# Nanobody substitutions against a GNAT family acetyltransferase

How can one binder satisfy aromatic rings, charged lysines and exposed backbone at the same site? This surface of a GNAT family acetyltransferase from Pseudomonadota presents all three. Its helices carry tryptophans and a tyrosine, while nearby strands mix lysines with hydrophobic side chains. Burying nonpolar surface is generally favorable, but polar groups that lose their water need new partners.

The binder is a 121-residue nanobody (VHH). All structures and binding effects here come from computation, not experiment.

Target sequence: MVMTKEIECRAARSNDAKDMITVQFKAVQSISKENYPKQVLSAWSPKPNTERIKWWADYINNDNVRCYVATNKKSKVLGVAVYLIAEQCIKSLYVDPKHSRMGIGSRLLQRIERFADRKEADKLNIKASLNSISFYKNMGFQKIKEVKQILSNGSTMEATFMEKAIN

Starting nanobody: QWQLVESGGGLVQAGGSLRLSCTASGFTYVPYLMAWYRQTAGNEREWVAFIQRDGITDYAKSVKGRFTISRDNAKNTVYLQMNSLKPEDTAVYYCATNDDRYYGGPGEIYWGQGTPVTVSS

In silico complex, binder last:
């Protein structure tokens, strides 16, 4: 049996910023048009640029933010997760589409859950995109309500507010 | 937690002008996106204009050339200068923003309470 590459999940560092936004861009651009039209995807994750990379580099160091990356042995970023501590919220979870279905998303979410538990969170919440609802259901999240999220160009997209209790 | 407070609405004659203001508080970063929407009775809110933190703007066709959006990042305040007002501009105007984490994906919409504008013929 051919073993997959070793994947390490670790705290993000500012030097990961370019790779993190690149993973987000690739993941969003791979979303089916049945879920969102191209105009929504383009506004959701515009092509990476220097300003967005710098913003991410600063964002990683915010005291209310905990970011994780999943990397291969060469330190290439294959997955990204962002947790908002005060809000008990998974703000972002993206996986390189060429490495999907390798359990990277589950491992990143489990790392967030362990961190949240150490921070004494009683539950996690997320505003899941339409294409991610099944993933979060399988990870034990429950749908609560439909919501709308705003994009960088002022338009909106549909999402589902979901929660999971932490014991 | 975001709070948005609009002001500057009122009654004005067609052809007149109004300037709306909206101040955002509870944000630890300068909001990337500030926008104005408007709503007439029985209809969904419609987008009017947006301004990004770096000053990039865009406008709905119905208001382009008549309305100007601007912002003061030091005060977390956005303005909508409305000139050459028409009766069709009568609506409740809402300030809107997303959370400051747009770079990490789409954000929740935060709405103000709205400020009514009436343009009489």

Numbering is sequential along each chain and follows no antibody scheme. The binder's CDR3 loop supplies most of the starting interface, helped by CDR1, CDR2 and the framework. Each mutant is built on the running best, initially the starting nanobody, and compared with it.

## Q52T

Is the Q52T mutant predicted to be the better binder?

Prediction: No, it is worse.

Binder Q52, in CDR2, only grazes target S152, yet with threonine the complex cannot be modelled reliably. The shorter, branched side chain may fail to reach that target loop, though so light a contact explains little. Q52 stays.

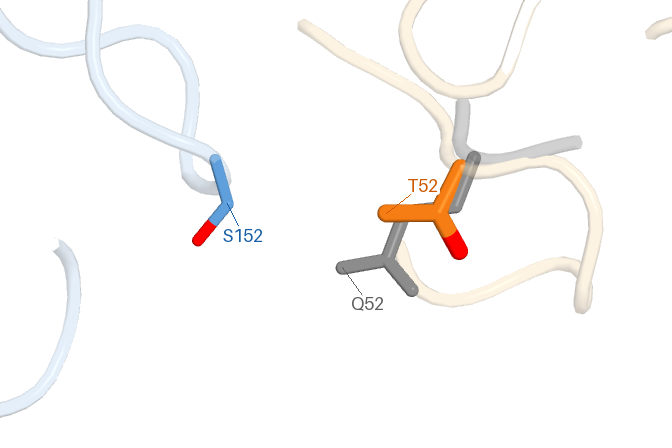
Q52T beside target S152, with the old side chain gray, the new one orange and target residues blue. Each close-up shows one of several predicted models, with close polar atoms joined by dashes; a bond that most other predictions lack is treated as absent in the text.

## T97S

Is the T97S mutant a weaker or stronger predicted partner for the target?

Prediction: Apparently neither.

Binder T97, in CDR3, brushes target I150. Serine keeps the hydroxyl, drops the methyl group and has no lasting contact with the target. That marginal touch seems to contribute little, and the running best keeps T97.

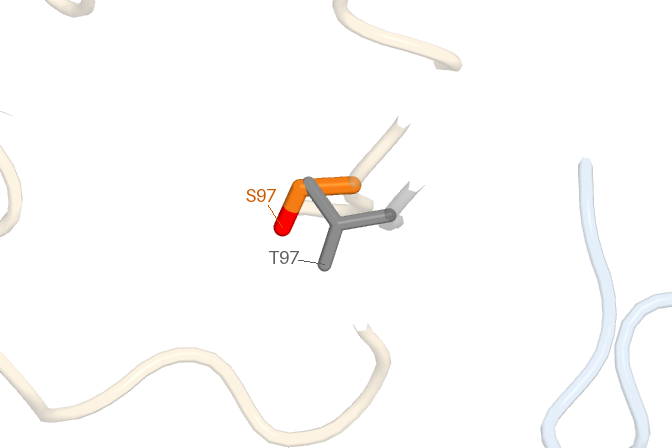
Close-up of the binder substitution T97S.

## Q52Y and G107E

Do Q52Y and G107E strengthen the binder's modelled hold on the target?

Prediction: No, binding gets weaker.

Binder Q52 lightly touches target S152, and G107 in CDR3 makes a backbone-to-backbone hydrogen bond with target I150. The mutant has no dependable binding geometry. Both replacements add bulk, so crowding is plausible, but either could be responsible. Neither is kept.

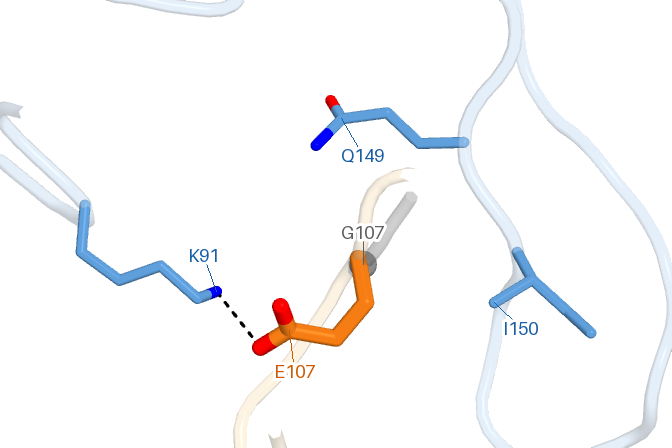
G107E with target K91, Q149 and I150.

## G104F

Is G104F expected to make this nanobody a weaker binder?

Prediction: No, a far stronger one.

Binder G104, in CDR3, hydrogen-bonds through its backbone to target S92. With phenylalanine, the backbone bonds to target Q24 instead, and the ring rests against target W56, Y59 and V82. The gain probably comes from covering hydrophobic surface that glycine cannot reach. G104F becomes the running best.

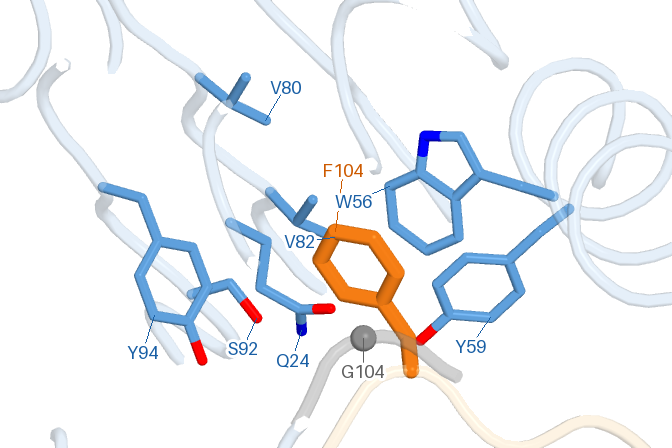
G104F among target Q24, W56, Y59, V82 and S92.

## R53Y and G105R

Should we expect R53Y and G105R to boost binding?

Prediction: No, expect a steep decline.

Binder R53, in CDR2, skims target W55, while G105 in CDR3 lies just within reach of target Q24, W44 and K91. The mutant cannot be placed with confidence. Arginine at 105 may crowd the site and repel target K91, although R53Y could also contribute. Both are dropped.

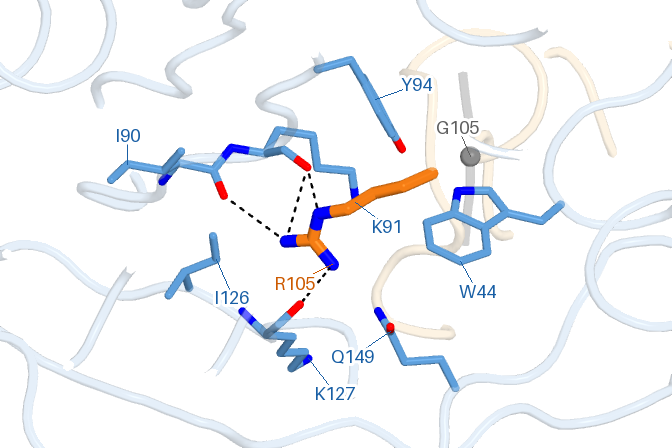
G105R with target W44, K91, Y94 and K127.

## G107N

Does G107N impair predicted binding to the target?

Prediction: Yes, binding is impaired.

Binder N107 keeps glycine's backbone bond to target I150 and adds a hydrogen bond to target K91. Elsewhere, binder L33, E44 and Y102 gain contacts with target N153, K148 and Y59, respectively. These gains do not explain the decline; perhaps fitting and desolvating the amide costs more than it returns. G107N is set aside.

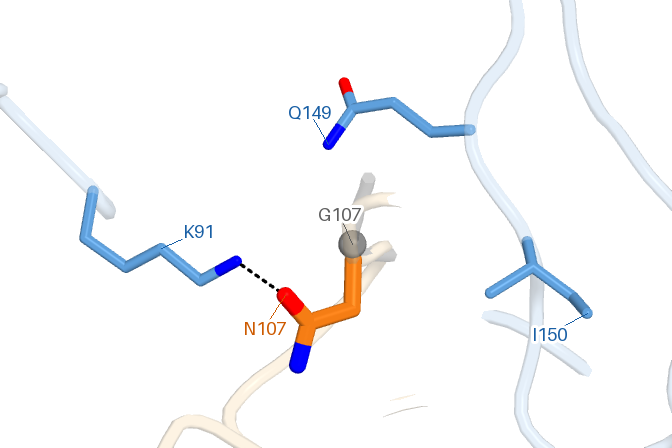
G107N with target K91, Q149 and I150.

## R53Y and P106F

Is the mutant with R53Y and P106F predicted to bind better?

Prediction: No, far worse.

Binder P106, in CDR3, nestles among target W44, Q149, L151 and M157, with its backbone hydrogen-bonded to target K91. Binder R53 only brushes target W55. No reliable complex emerges for the mutant. Phenylalanine may be too large for proline's niche, but its effect cannot be separated from that of R53Y. Neither is carried forward.

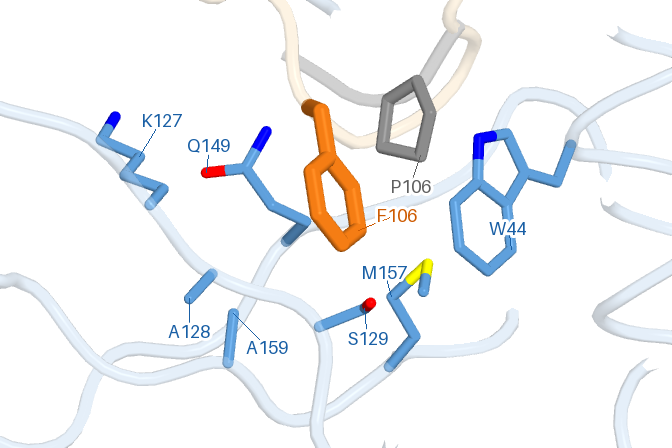
P106F with target W44, K127, Q149 and M157.

## Y32L and F50T

Do Y32L and F50T make a weaker or stronger predicted partner?

Prediction: Much weaker, it appears.

Binder Y32, in CDR1, lies against target W55 and S152, and F50 in CDR2 against target N153. With both rings replaced, the binding arrangement is uncertain. The smaller side chains probably cover this surface less well, though the share of each is unknown. Both aromatics stay.

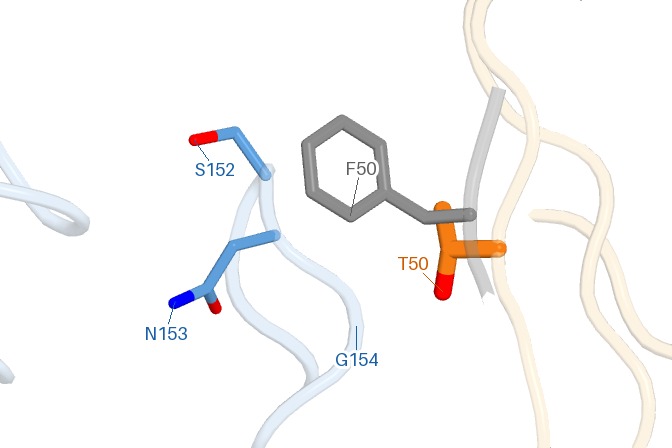
F50T beside target S152, N153 and G154.

## Q52L and D100Q

Do Q52L and D100Q strengthen the computed grip on the target?

Prediction: No, binding weakens.

In the running best, binder Q52 hydrogen-bonds to the backbone of target S152, and D100 in CDR3 forms a salt bridge with target K91. Leucine has no polar side-chain group and glutamine no charge, and each merely grazes the old partner. Either loss could explain the decline, despite a new salt bridge from binder E44 to target K148. The pair is discarded.

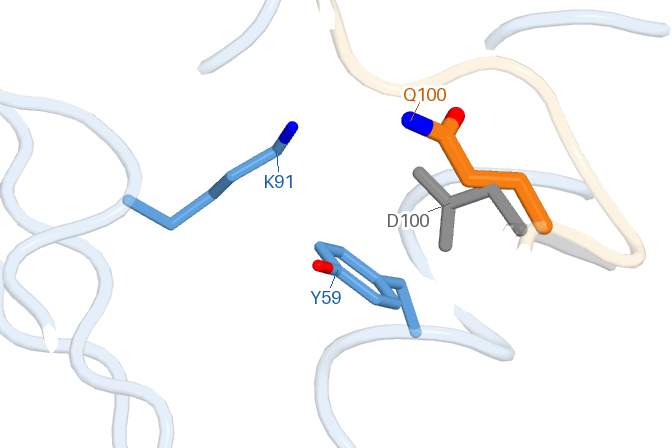
D100Q with target Y59 and K91.

## L33N

Is L33N expected to make this a weaker binder?

Prediction: Yes, far weaker.

Binder L33, in CDR1, sits against target I150 and G154, on the strands flanking the S152 loop. Asparagine is similar in size but polar, and it yields no trustworthy model of the complex. This suggests that the patch needs a nonpolar partner. L33 is retained.

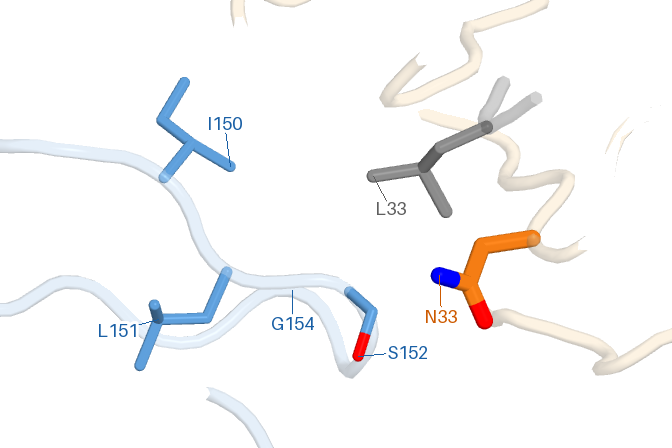
L33N with target I150, L151, S152 and G154.

## P106D

Should we expect a boost in binding from P106D?

Prediction: No, expect a large drop.

Binder P106 fills a largely nonpolar niche lined by target W44, Q149, L151 and M157. With aspartate, the nanobody finds no convincing placement. Burying a charge there would be costly, and losing proline's ring may also loosen CDR3. The running best keeps proline.

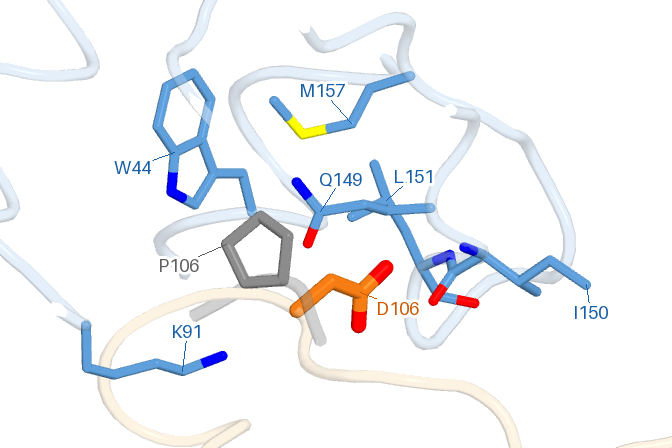
P106D among target W44, K91, Q149, L151 and M157.

## F104Y and G107I

Do F104Y and G107I impair modelled binding?

Prediction: Yes, severely.

Binder F104 contacts target W56, Y59 and V82, while binder G107 pairs with the backbone of target I150. The mutant's geometry is too uncertain to assign contacts. Tyrosine could push a hydroxyl into nonpolar surroundings, or branched isoleucine could disturb the backbone pairing. The double mutant cannot tell us which, and it is not kept.

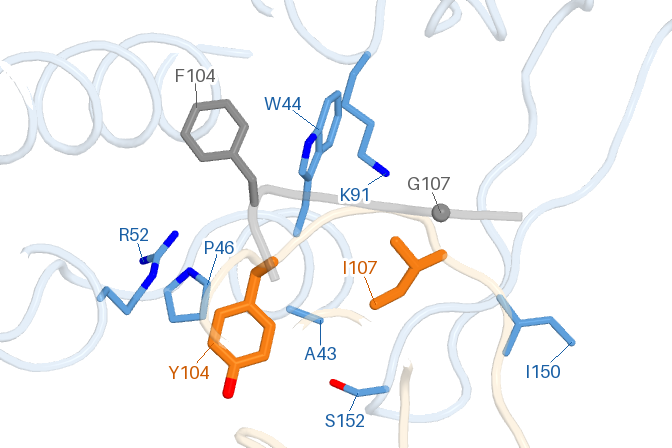
F104Y and G107I with target A43, W44, K91, I150 and S152.

## Y103N

Is the Y103N mutant predicted to be the better binder?

Prediction: No, it binds less well.

Binder Y103, in CDR3, hydrogen-bonds to the backbone of target A43 and leans on target L151 and S152. Asparagine instead makes a backbone hydrogen bond to target W56. Binder Y37, R53 and Y102 pick up packing elsewhere, but this apparently cannot replace a long aromatic side chain bridging helix and strand. Y103 stays.

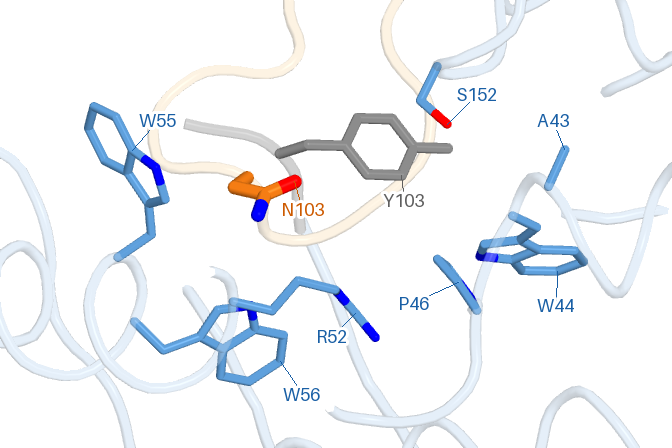
Y103N with target A43, W44, W55, W56 and S152.

## T57S and E108T

Is the mutant with T57S and E108T a weaker or stronger predicted partner?

Prediction: Much stronger, it appears.

Binder position 57, in CDR2, has no persistent target contact with either side chain. In CDR3, E108T exchanges a salt bridge with target K127 for a hydrogen bond. Binder framework residue E44 gains a salt bridge with target K148, and binder Y32 loses its packing against target S152.

Position 108 is the likelier source because it meets the target, but neither substitution is tested alone, and the contacts do not readily explain so large a gain. Both join G104F in the running best.

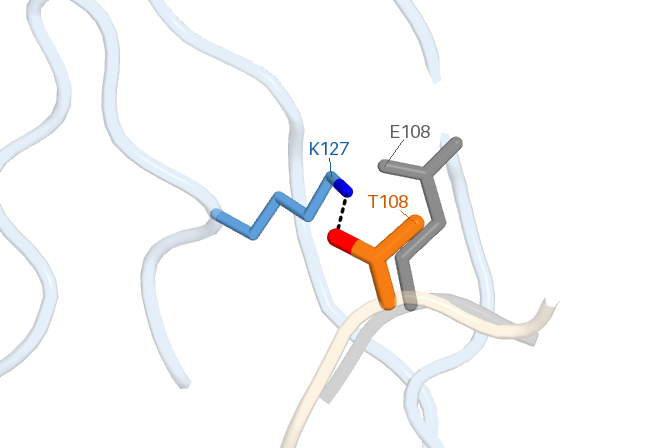
E108T beside target K127.

## G107S

Does G107S strengthen the binder's predicted hold on the target?

Prediction: Yes, it strengthens binding.

Binder S107 keeps the backbone bond to target I150 and adds no new contact, so the contacts leave the gain unexplained. Serine may restrain the loop more than glycine does while fitting more easily than asparagine, glutamate or isoleucine, though those appear in earlier backgrounds. G107S enters the running best.

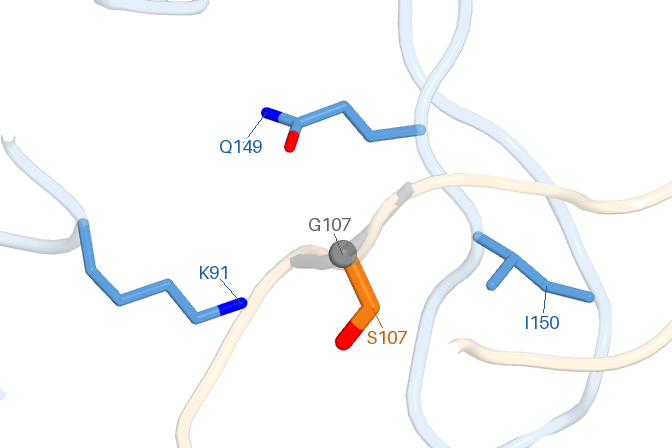
G107S with target K91, Q149 and I150.

## F50Q and F104V

Are F50Q and F104V expected to make this a weaker binder?

Prediction: Yes, much weaker.

Binder F104 now lies against target W55, W56 and Y59. Valine keeps the backbone bond to target Q24 and still meets W56 and Y59, but trades W55 for K91. Binder Q50 preserves packing against target N153 and hydrogen-bonds to the backbone of N153 and G154, while binder Q52 loses its bond to target S152. Lost aromatic surface at either position may outweigh the new bonds. Both phenylalanines stay.

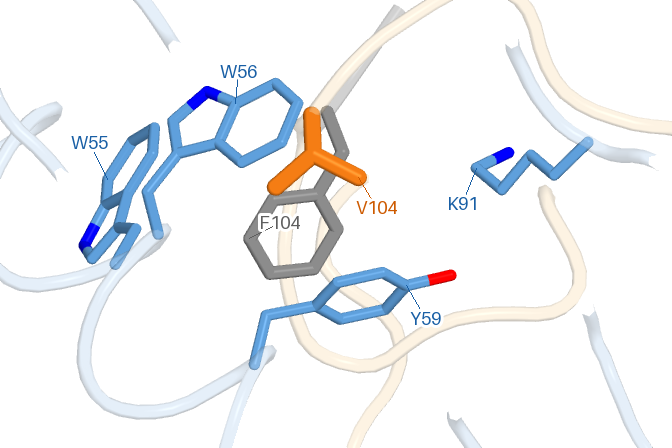
F104V with target W55, W56, Y59 and K91.

## P106I

Should we expect P106I to boost binding?

Prediction: No, expect a sharp decline.

Isoleucine might seem suited to proline's neighbors, target W44, L151 and M157, yet the mutant gives no reliable bound structure. Taken with the aspartate and phenylalanine mutants, this suggests that binder position 106 depends on proline's compact shape or backbone restraint, beyond simple hydrophobicity. P106I is not kept.

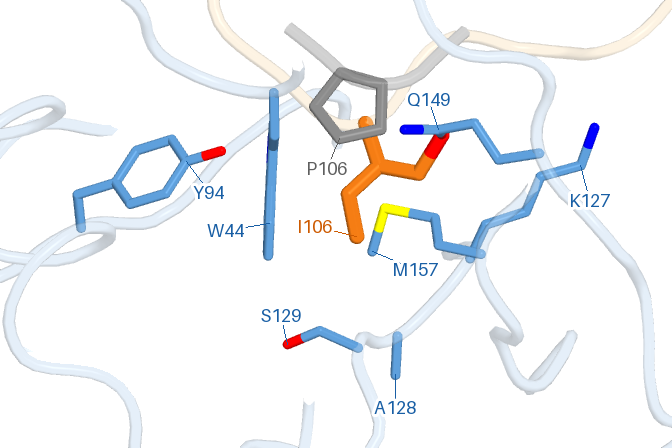
P106I with target W44, Y94, Q149 and M157.

## The design with T57S, G104F, G107S and E108T

The best design overall carries these four substitutions. It is predicted to bind far better than the start, and its interface is modelled with confidence.

Final sequence: QWQLVESGGGLVQAGGSLRLSCTASGFTYVPYLMAWYRQTAGNEREWVAFIQRDGISDYAKSVKGRFTISRDNAKNTVYLQMNSLKPEDTAVYYCATNDDRYYFGPSTIYWGQGTPVTVSS

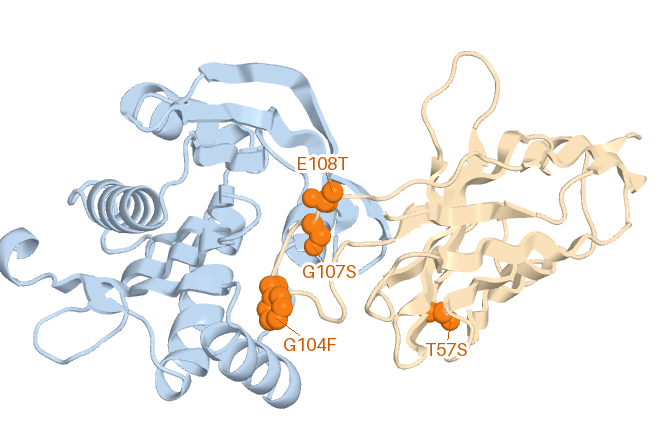
The whole final complex, with the target pale blue, the binder pale orange and side chains that differ from the start as orange spheres.

## What this target wants from a binder

The predictions favor an interface carried by CDR3. Phenylalanine at binder position 104 covers target W55, W56 and Y59. Tyrosine at 103 links the backbone of target A43 and W44 to L151 and S152, and proline at 106 fits between target W44, Q149, L151 and M157. At 107, a small serine suits the backbone pairing with target I150. Threonine at 108, facing target K127, is favored at least alongside T57S.

Around the target's S152 loop, the predictions favor nonpolar binder L33 and hydrogen-bonding Q52. They also support keeping aromatic Y32 and F50, although that evidence comes from double mutants. Binder Y37, E44 and I109 add contacts with the adjoining strands, but no mutant tests them.

The predictions argue against replacing binder P106, putting a small polar residue at 33 or 103, or going larger than serine at 107. Less directly, they disfavor arginine at 105 and shrinking 104. Extra hydrogen bonds alone are a poor guide here: the favored designs preserve close nonpolar packing and backbone pairing together.